The target is a putative zinc-finger domain-containing protein from bacteria.

Target sequence: MNCREIAEFLNDYVAGTLPDAIHSEFEEHLALCPDCQAYLDGYRKTIALLGELSRAAAADAPPAPEDLIQAILAARQRH

Starting minibinder sequence: SIEKLKKIVERIEKFIEFFDKLIEELKAEEDEGAEEIIEHLERIKEFLERLKEKYERLIAEKELAAALQ

Backbone model:
Amino acid sequence: MNCREIAEFLNDYVAGTLPDAIHSEFEEHLALCPDCQAYLDGYRKTIALLGELSRAAAADAPPAPEDLIQAILAARQRH
Amino acid sequence: SIEKLKKIVERIEKFIEFFDKLIEELKAEEDEGAEEIIEHLERIKEFLERLKEKYERLIAEKELAAALQ
Repeated sequence: MNCREIAEFLNDYVAGTLPDAIHSEFEEHLALCPDCQAYLDGYRKTIALLGELSRAAAADAPPAPEDLIQAILAARQRH
Repeated sequence: SIEKLKKIVERIEKFIEFFDKLIEELKAEEDEGAEEIIEHLERIKEFLERLKEKYERLIAEKELAAALQ
């Protein structure tokens, strides 16, 4: 798995919807790539921020990109 | 409250700074596929900038309303 594939599968990884084989390859690449680790970390933290704003009656907030919306919804199902 | 909104803006600014640094690092490295990540980060950053502008306008409106009381 390379950095292009990390970007492609990022949303599915965060949502927990990757097939087992791809999930394993994703994590193997993360172990070897600090830039991909930083990318995932920043993405996760952005999702958390948007989730907080959504719960704080952030009805005035502009619509988030669709991939971020789906990641927020998937993260809530894990809790 | 105006103070809660200002704290939200400050958090968004920190996220934008983080993404700017990561984009800069990725551009300095010649890793295959880094361009895909850079493009995604730029879209996220652009979204965060628009979000910040919306909150800044809301803050300005509330400050004006408070000043007119």

Every structure and binding outcome described here was computed, not measured.

Against the starting design, the variant with L5F, F19Y and A34I won on predicted affinity. The binder's Phe19, in the first helix, had rested against target Gly42. Tyrosine added a hydroxyl and formed hydrogen bonds to the Gly42 backbone and to target Thr46. In the binder's loop, Ile34 packed against target Cys3, which alanine had only grazed, while Phe5 found no lasting contact. A few packing contacts elsewhere were lost. The hydrogen bonds and the loop packing may both have helped, and all three substitutions went into the reference, the best design so far.

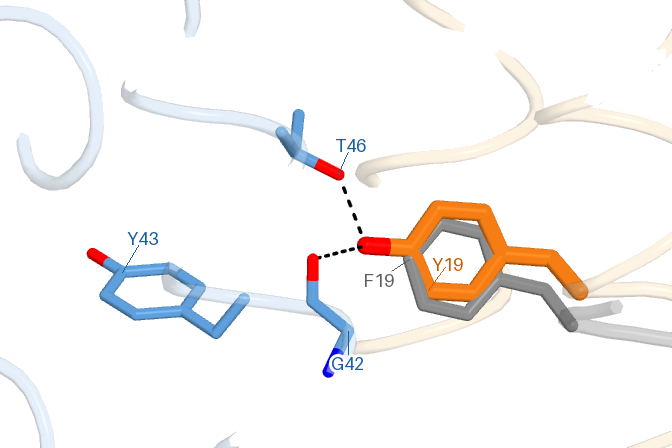
F19Y beside target Gly42, Tyr43 and Thr46, with the old side chain in gray, the new one in orange and target residues in blue. The close-ups each come from a single predicted structure, whose polar contacts are dashed; the text counts only contacts that most of the models share.

D20E, I34A and H40N together were estimated to diminish binding sharply. His40, in the binder's second helix, had packed against target Tyr39 and Tyr43 and hydrogen-bonded to Tyr39 and Asp67. Asparagine, which has no ring, kept only the bond to Tyr39. The binder's Ala34 gave up most of the contact with target Cys3, and position 20 stayed out of the interface, so the loss probably came from positions 34 or 40.

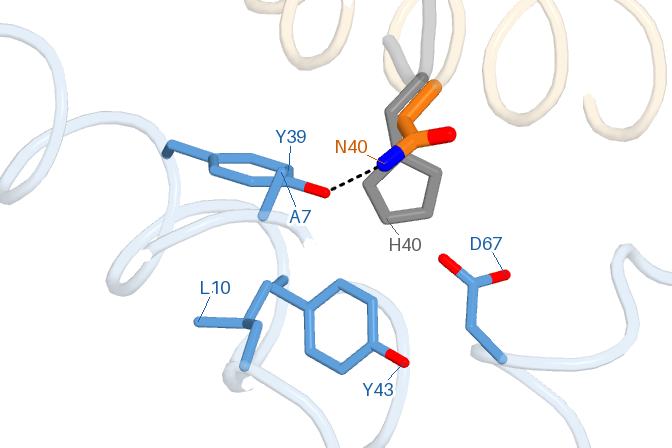
H40N among target Tyr39, Tyr43 and Asp67.

For E36Q, L51W and L58H, modelled affinity was lower than the reference's. The binder's neutral Gln36 lost a salt bridge to target Arg4. Its bulky Trp51 reached target Leu50, Leu53 and Leu68, and its His58 bonded to the backbone of target Asp60. But the binder shifted, separating its His40 from target Asp67 and its Ile44 from target Tyr43. The new contacts apparently did not repay those losses.

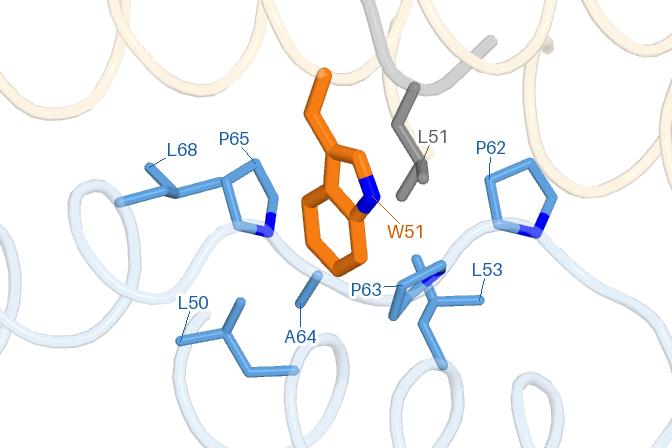
L51W near target Leu50, Leu53, Pro62 and Leu68.

The variant with E36K, F47L and L58K lost to the reference on predicted affinity. The binder's Phe47 had spread its ring across target Leu50, Leu68 and the stretch from Pro62 to Pro65, whereas the smaller leucine only brushed Leu50. Binder Lys36 put a positive charge beside target Arg4 in place of the salt bridge, and Lys58 found no steady partner. Either the thinner packing or the charge reversal could have been responsible.

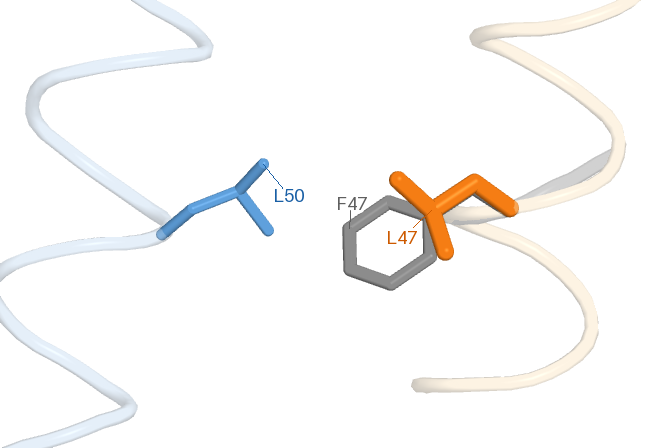
F47L beside target Leu50, with the old binder overlaid on the new pose.

The calculations suggested that Y19G greatly weakened binding. With no side chain at position 19, the binder lost its hydrogen bonds to target Gly42 and Thr46. This lone substitution showed how much the tyrosine mattered, although glycine's tendency to loosen helices may have added to the cost.

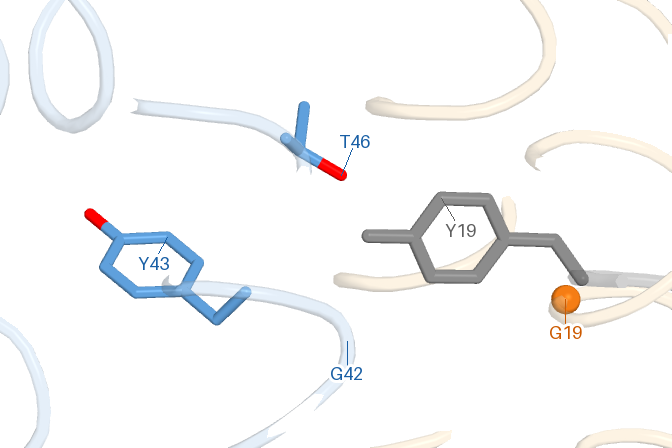
Y19G opposite target Gly42, Tyr43 and Thr46.

With Y19F, G33A and I37L, expected affinity fell far below the reference's. The binder's Phe19 still lay against target Gly42 but lacked the hydroxyl for hydrogen bonding. Its Ala33 remained at the fringe, while its Leu37 added target Ala7 and Cys36 to the existing contacts with Cys3 and Tyr39. The missing hydroxyl was a plausible cause, though the other substitutions could have contributed.

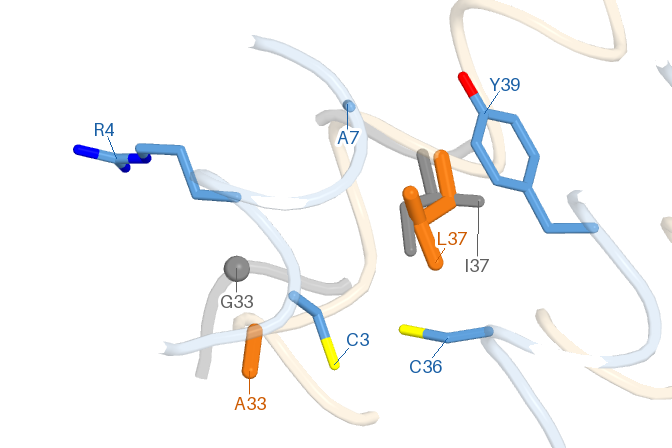
I37L and G33A near target Cys3, Arg4, Ala7, Cys36 and Tyr39.

Against the reference, E36G came out ahead on predicted affinity. The binder's Glu36 had formed a salt bridge with target Arg4, while glycine merely skimmed target Ala7. Binder Ile37 also lost touch with target Cys3. These contacts did not explain the gain, but the salt bridge was evidently dispensable. E36G joined the reference.

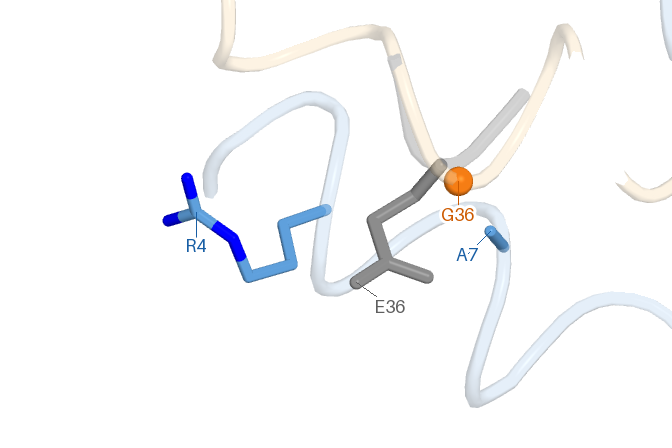
E36G beside target Arg4 and Ala7.

F5A, F15W and L51E were computed to reduce binding severely. The binder's Phe15 had nestled against target Lys45, Thr46 and Leu49, and its Leu51 against target Pro62, while Phe5 had no regular partner. The variant could not be placed reliably, so its contacts were unknown. Tryptophan may have been too large, or glutamate too polar for a nonpolar site.

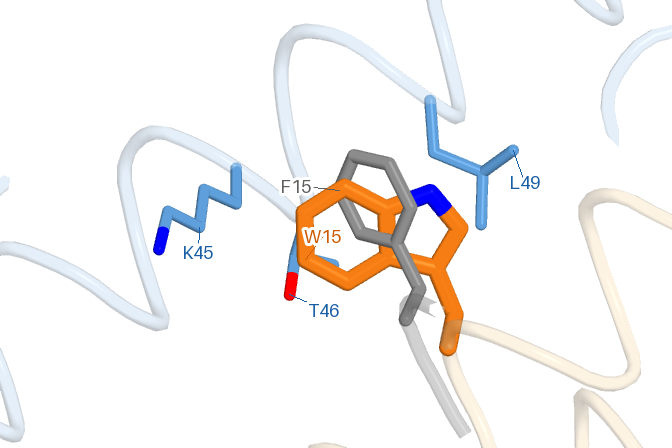
F15W with target Lys45, Thr46 and Leu49.

For Y19W, predicted affinity was far lower than the reference's. The binder's new tryptophan packed against target Gly42 and Tyr43 and still hydrogen-bonded to Thr46, but the bond to the Gly42 backbone disappeared. Neighboring binder Phe18 also lost its contact with Gly42. The site seemed to need tyrosine's particular shape and hydroxyl placement, which a larger polar aromatic could not reproduce.

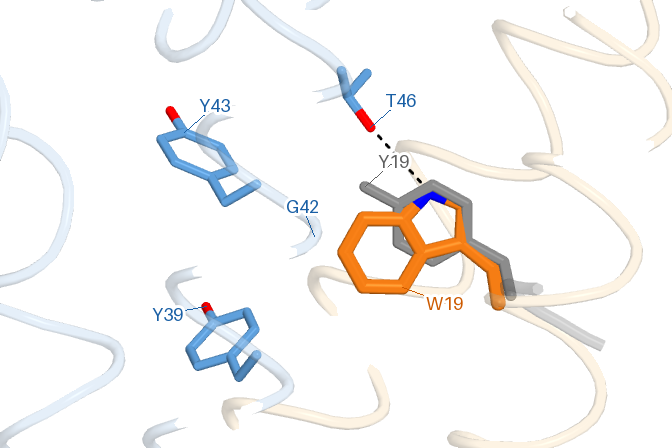
Y19W near target Tyr39, Gly42, Tyr43 and Thr46.

The variant carrying K4R, F18R and H40L lost heavily to the reference on modelled affinity, and no trustworthy arrangement of the complex emerged. The binder's Lys4 had been outside the interface, but its Phe18 had covered target Gly42, and its His40 had bonded to target Tyr39 and Asp67. Leucine's side chain cannot make such bonds, and arginine put a charge where a nonpolar ring had been. Either could have been costly.

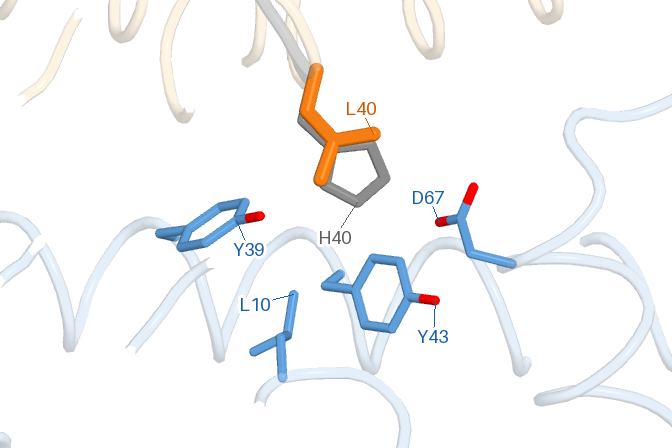
H40L overlaid on the earlier pose, with target Leu10, Tyr39, Tyr43 and Asp67.

I37F, L51K and Y55I were estimated to weaken binding greatly. The binder's Ile37 had leaned on target Tyr39 and its Leu51 on target Pro62, while its Tyr55 only just reached target Leu53 and Ala57. Without a dependable structure for the variant, crowding by phenylalanine and a misplaced lysine charge remained guesses.

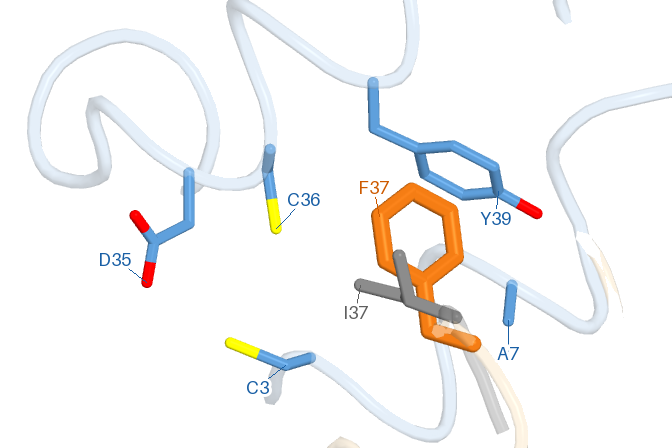
I37F overlaid on the earlier pose, near target Cys3, Cys36 and Tyr39.

With F15I, L26I and R50N, computed affinity dropped below the reference's. The binder's Ile15 kept target Leu49 but missed Lys45 and Thr46, which the longer phenylalanine had reached. Its Ile26 still met target Asp35, and its Asn50 retained little of arginine's contact with target Pro62. Binder Ile34 also left target Cys3. Together these losses seemed to outweigh new contacts along the first helix.

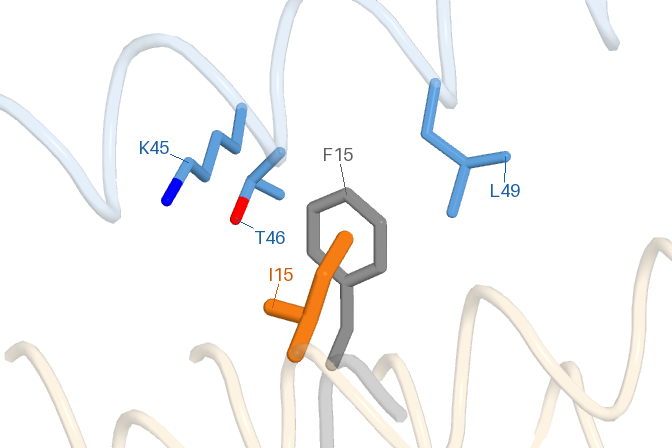
F15I facing target Lys45, Thr46 and Leu49.

I44T trailed the reference on predicted affinity. The binder's Ile44 had packed against the ring of target Tyr43, whereas the smaller, polar threonine made only glancing contact with target Thr46. Binder Tyr19 also lost its packing against target Gly42. Position 44 appeared to need a hydrophobic side chain large enough to reach that ring.

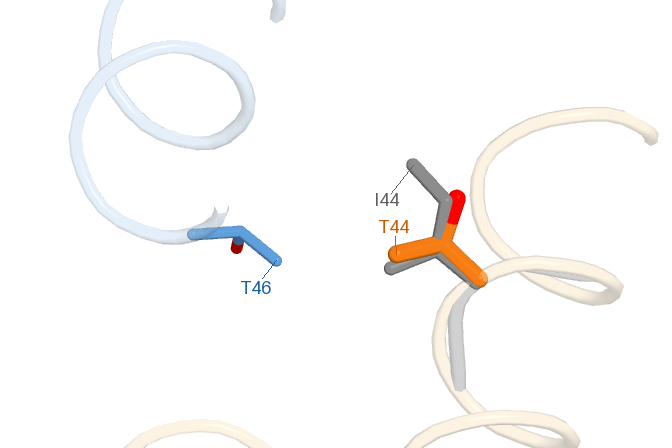
I44T beside target Thr46, with the old binder overlaid on the new pose.

The calculations indicated that R11E, E29G and F47R cut binding sharply, and they left the binder's placement uncertain. Its Arg11 had formed a salt bridge with target Glu52, which glutamate would tend to repel. Its Phe47 had covered a nonpolar patch around target Leu50 and Pro62, an unlikely home for arginine. Any relief from removing binder Glu29 near the similarly charged target Asp35 was apparently overwhelmed.

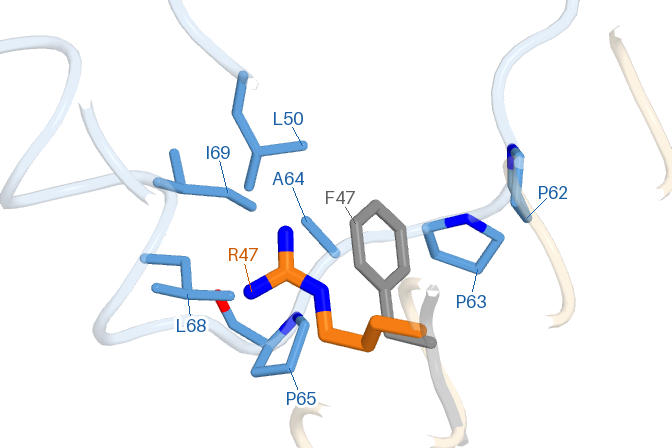
F47R overlaid on the earlier pose, with target Leu50, Pro62 to Pro65 and Leu68.

For K14R, E29I and I37L, expected affinity was much lower than the reference's. Binder position 14 stayed clear of the target, and Ile29 removed the like charge near target Asp35. Binder Leu37 kept target Tyr39 and added Cys3 and Ala7, while Tyr19 lost its packing against target Gly42. The contacts hardly explained so large a drop. I37L had now appeared in two much poorer variants, which cast suspicion on it without isolating it.

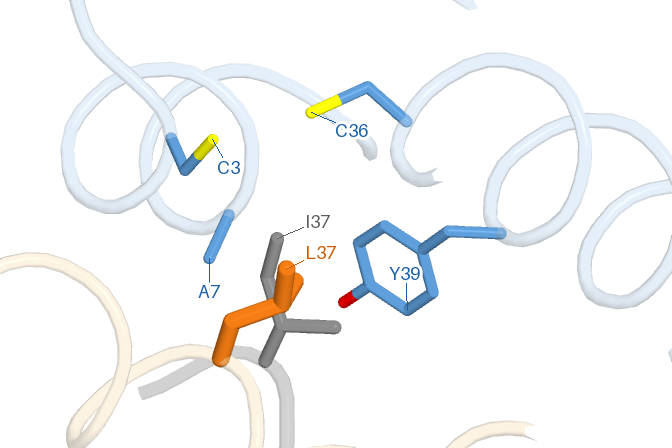
I37L among target Cys3, Ala7, Cys36 and Tyr39.

The variant with F15Q, L51I and Y55L beat the reference on predicted affinity. The binder's Gln15 traded phenylalanine's packing for hydrogen bonds to the target's Gly42 backbone and Thr46, the same partners that Tyr19 used. The binder also shifted: its residue 51 moved from target Pro62 to Ala71, and its Leu55 settled against target Leu53, which tyrosine had scarcely reached. Binder Phe47 left target Leu50, but the previously idle Lys4 and Phe5 both met target Ala56, with Phe5 also touching Leu53. The gain could have come from the hydrogen bonds, the new fit or both, and all three substitutions entered the reference.

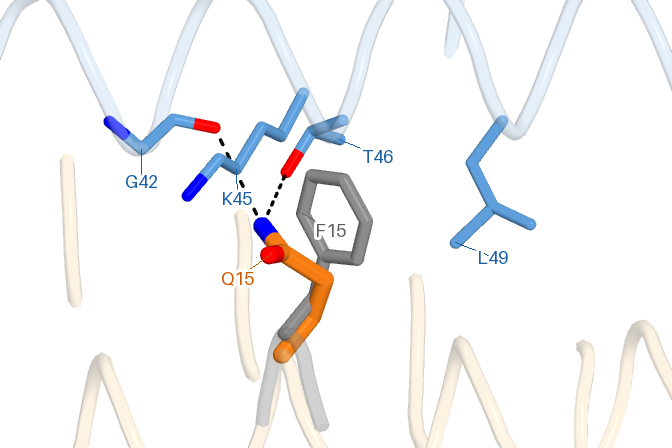
F15Q near target Gly42, Lys45, Thr46 and Leu49, with the old binder overlaid on the new pose.

E29K was estimated to leave binding about the same. The binder's Glu29 had sat near the negative charge of target Asp35, and lysine turned that pairing into a salt bridge. Water may have screened these charges enough to make the swap unimportant. The reference kept Glu29.

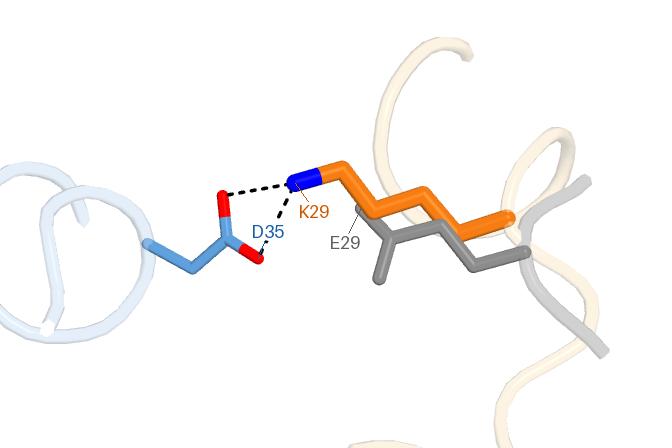
E29K beside target Asp35.

For K62Q, modelled affinity was similar to the reference's. The binder's Lys62 had made a salt bridge with target Asp60, which glutamine only brushed, and binder Lys4 slipped off target Ala56. Neither contact seemed to contribute much, and the substitution was not kept.

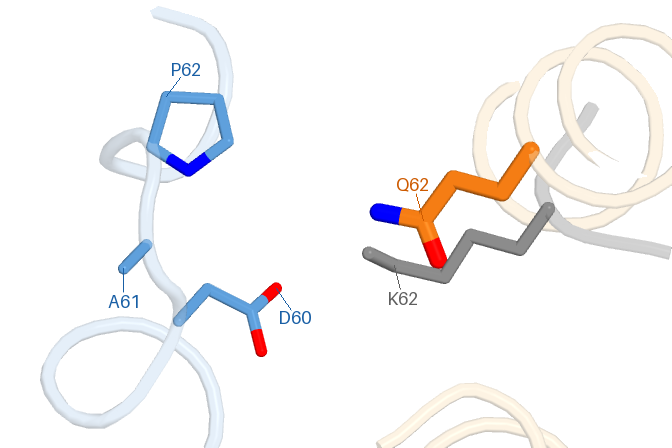
K62Q near target Asp60, Ala61 and Pro62.

The best design overall carried L5F, F15Q, F19Y, A34I, E36G, L51I and Y55L. It was predicted to bind far better than the starting design, with a confidently modelled interface.

Final sequence: SIEKFKKIVERIEKQIEFYDKLIEELKAEEDEGIEGIIEHLERIKEFLERIKEKLERLIAEKELAAALQ

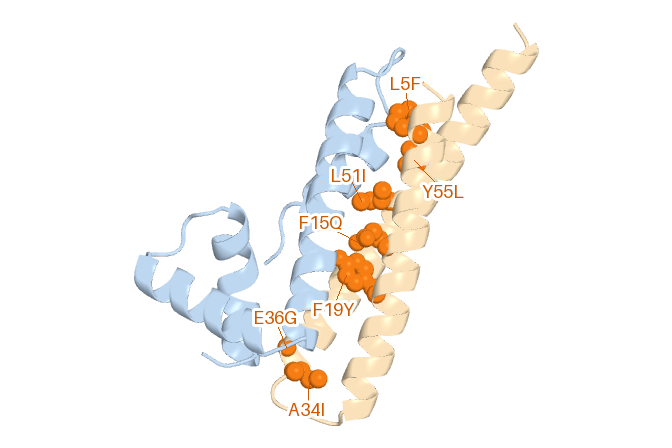
The final complex, with the target in pale blue, the binder in pale orange and the side chains that differ from the start as orange spheres.

Taken together, the predictions favored a binder that hydrogen-bonded to the target's Gly42 backbone and Thr46. Tyrosine at binder position 19 had the clearest support, since both glycine and tryptophan did far worse. Glutamine at 15 shared those partners, although it was only tested with other substitutions. Around the target's Tyr39 and Tyr43, the favored binder residues were histidine at 40, for its ring and its hydrogen bonding, and hydrophobic isoleucines at 37 and 44.

Nonpolar packing completed the favored interface, though the evidence here came from combined substitutions. The binder's Phe18 lay over target Ala38 and Gly42, its Ile34 on Cys3, its Phe5 and Leu55 on Leu53, and its Phe47 and Ile51 along Ala71, Ala74 and Ala75. The predictions argued against shrinking binder residues 44 or 47, replacing 37 or 40, or putting charges at 18, 47 or 51. Individual salt bridges earned little: adding one at 29 or removing one at 62 barely changed predicted affinity, and giving one up for glycine at 36 improved it.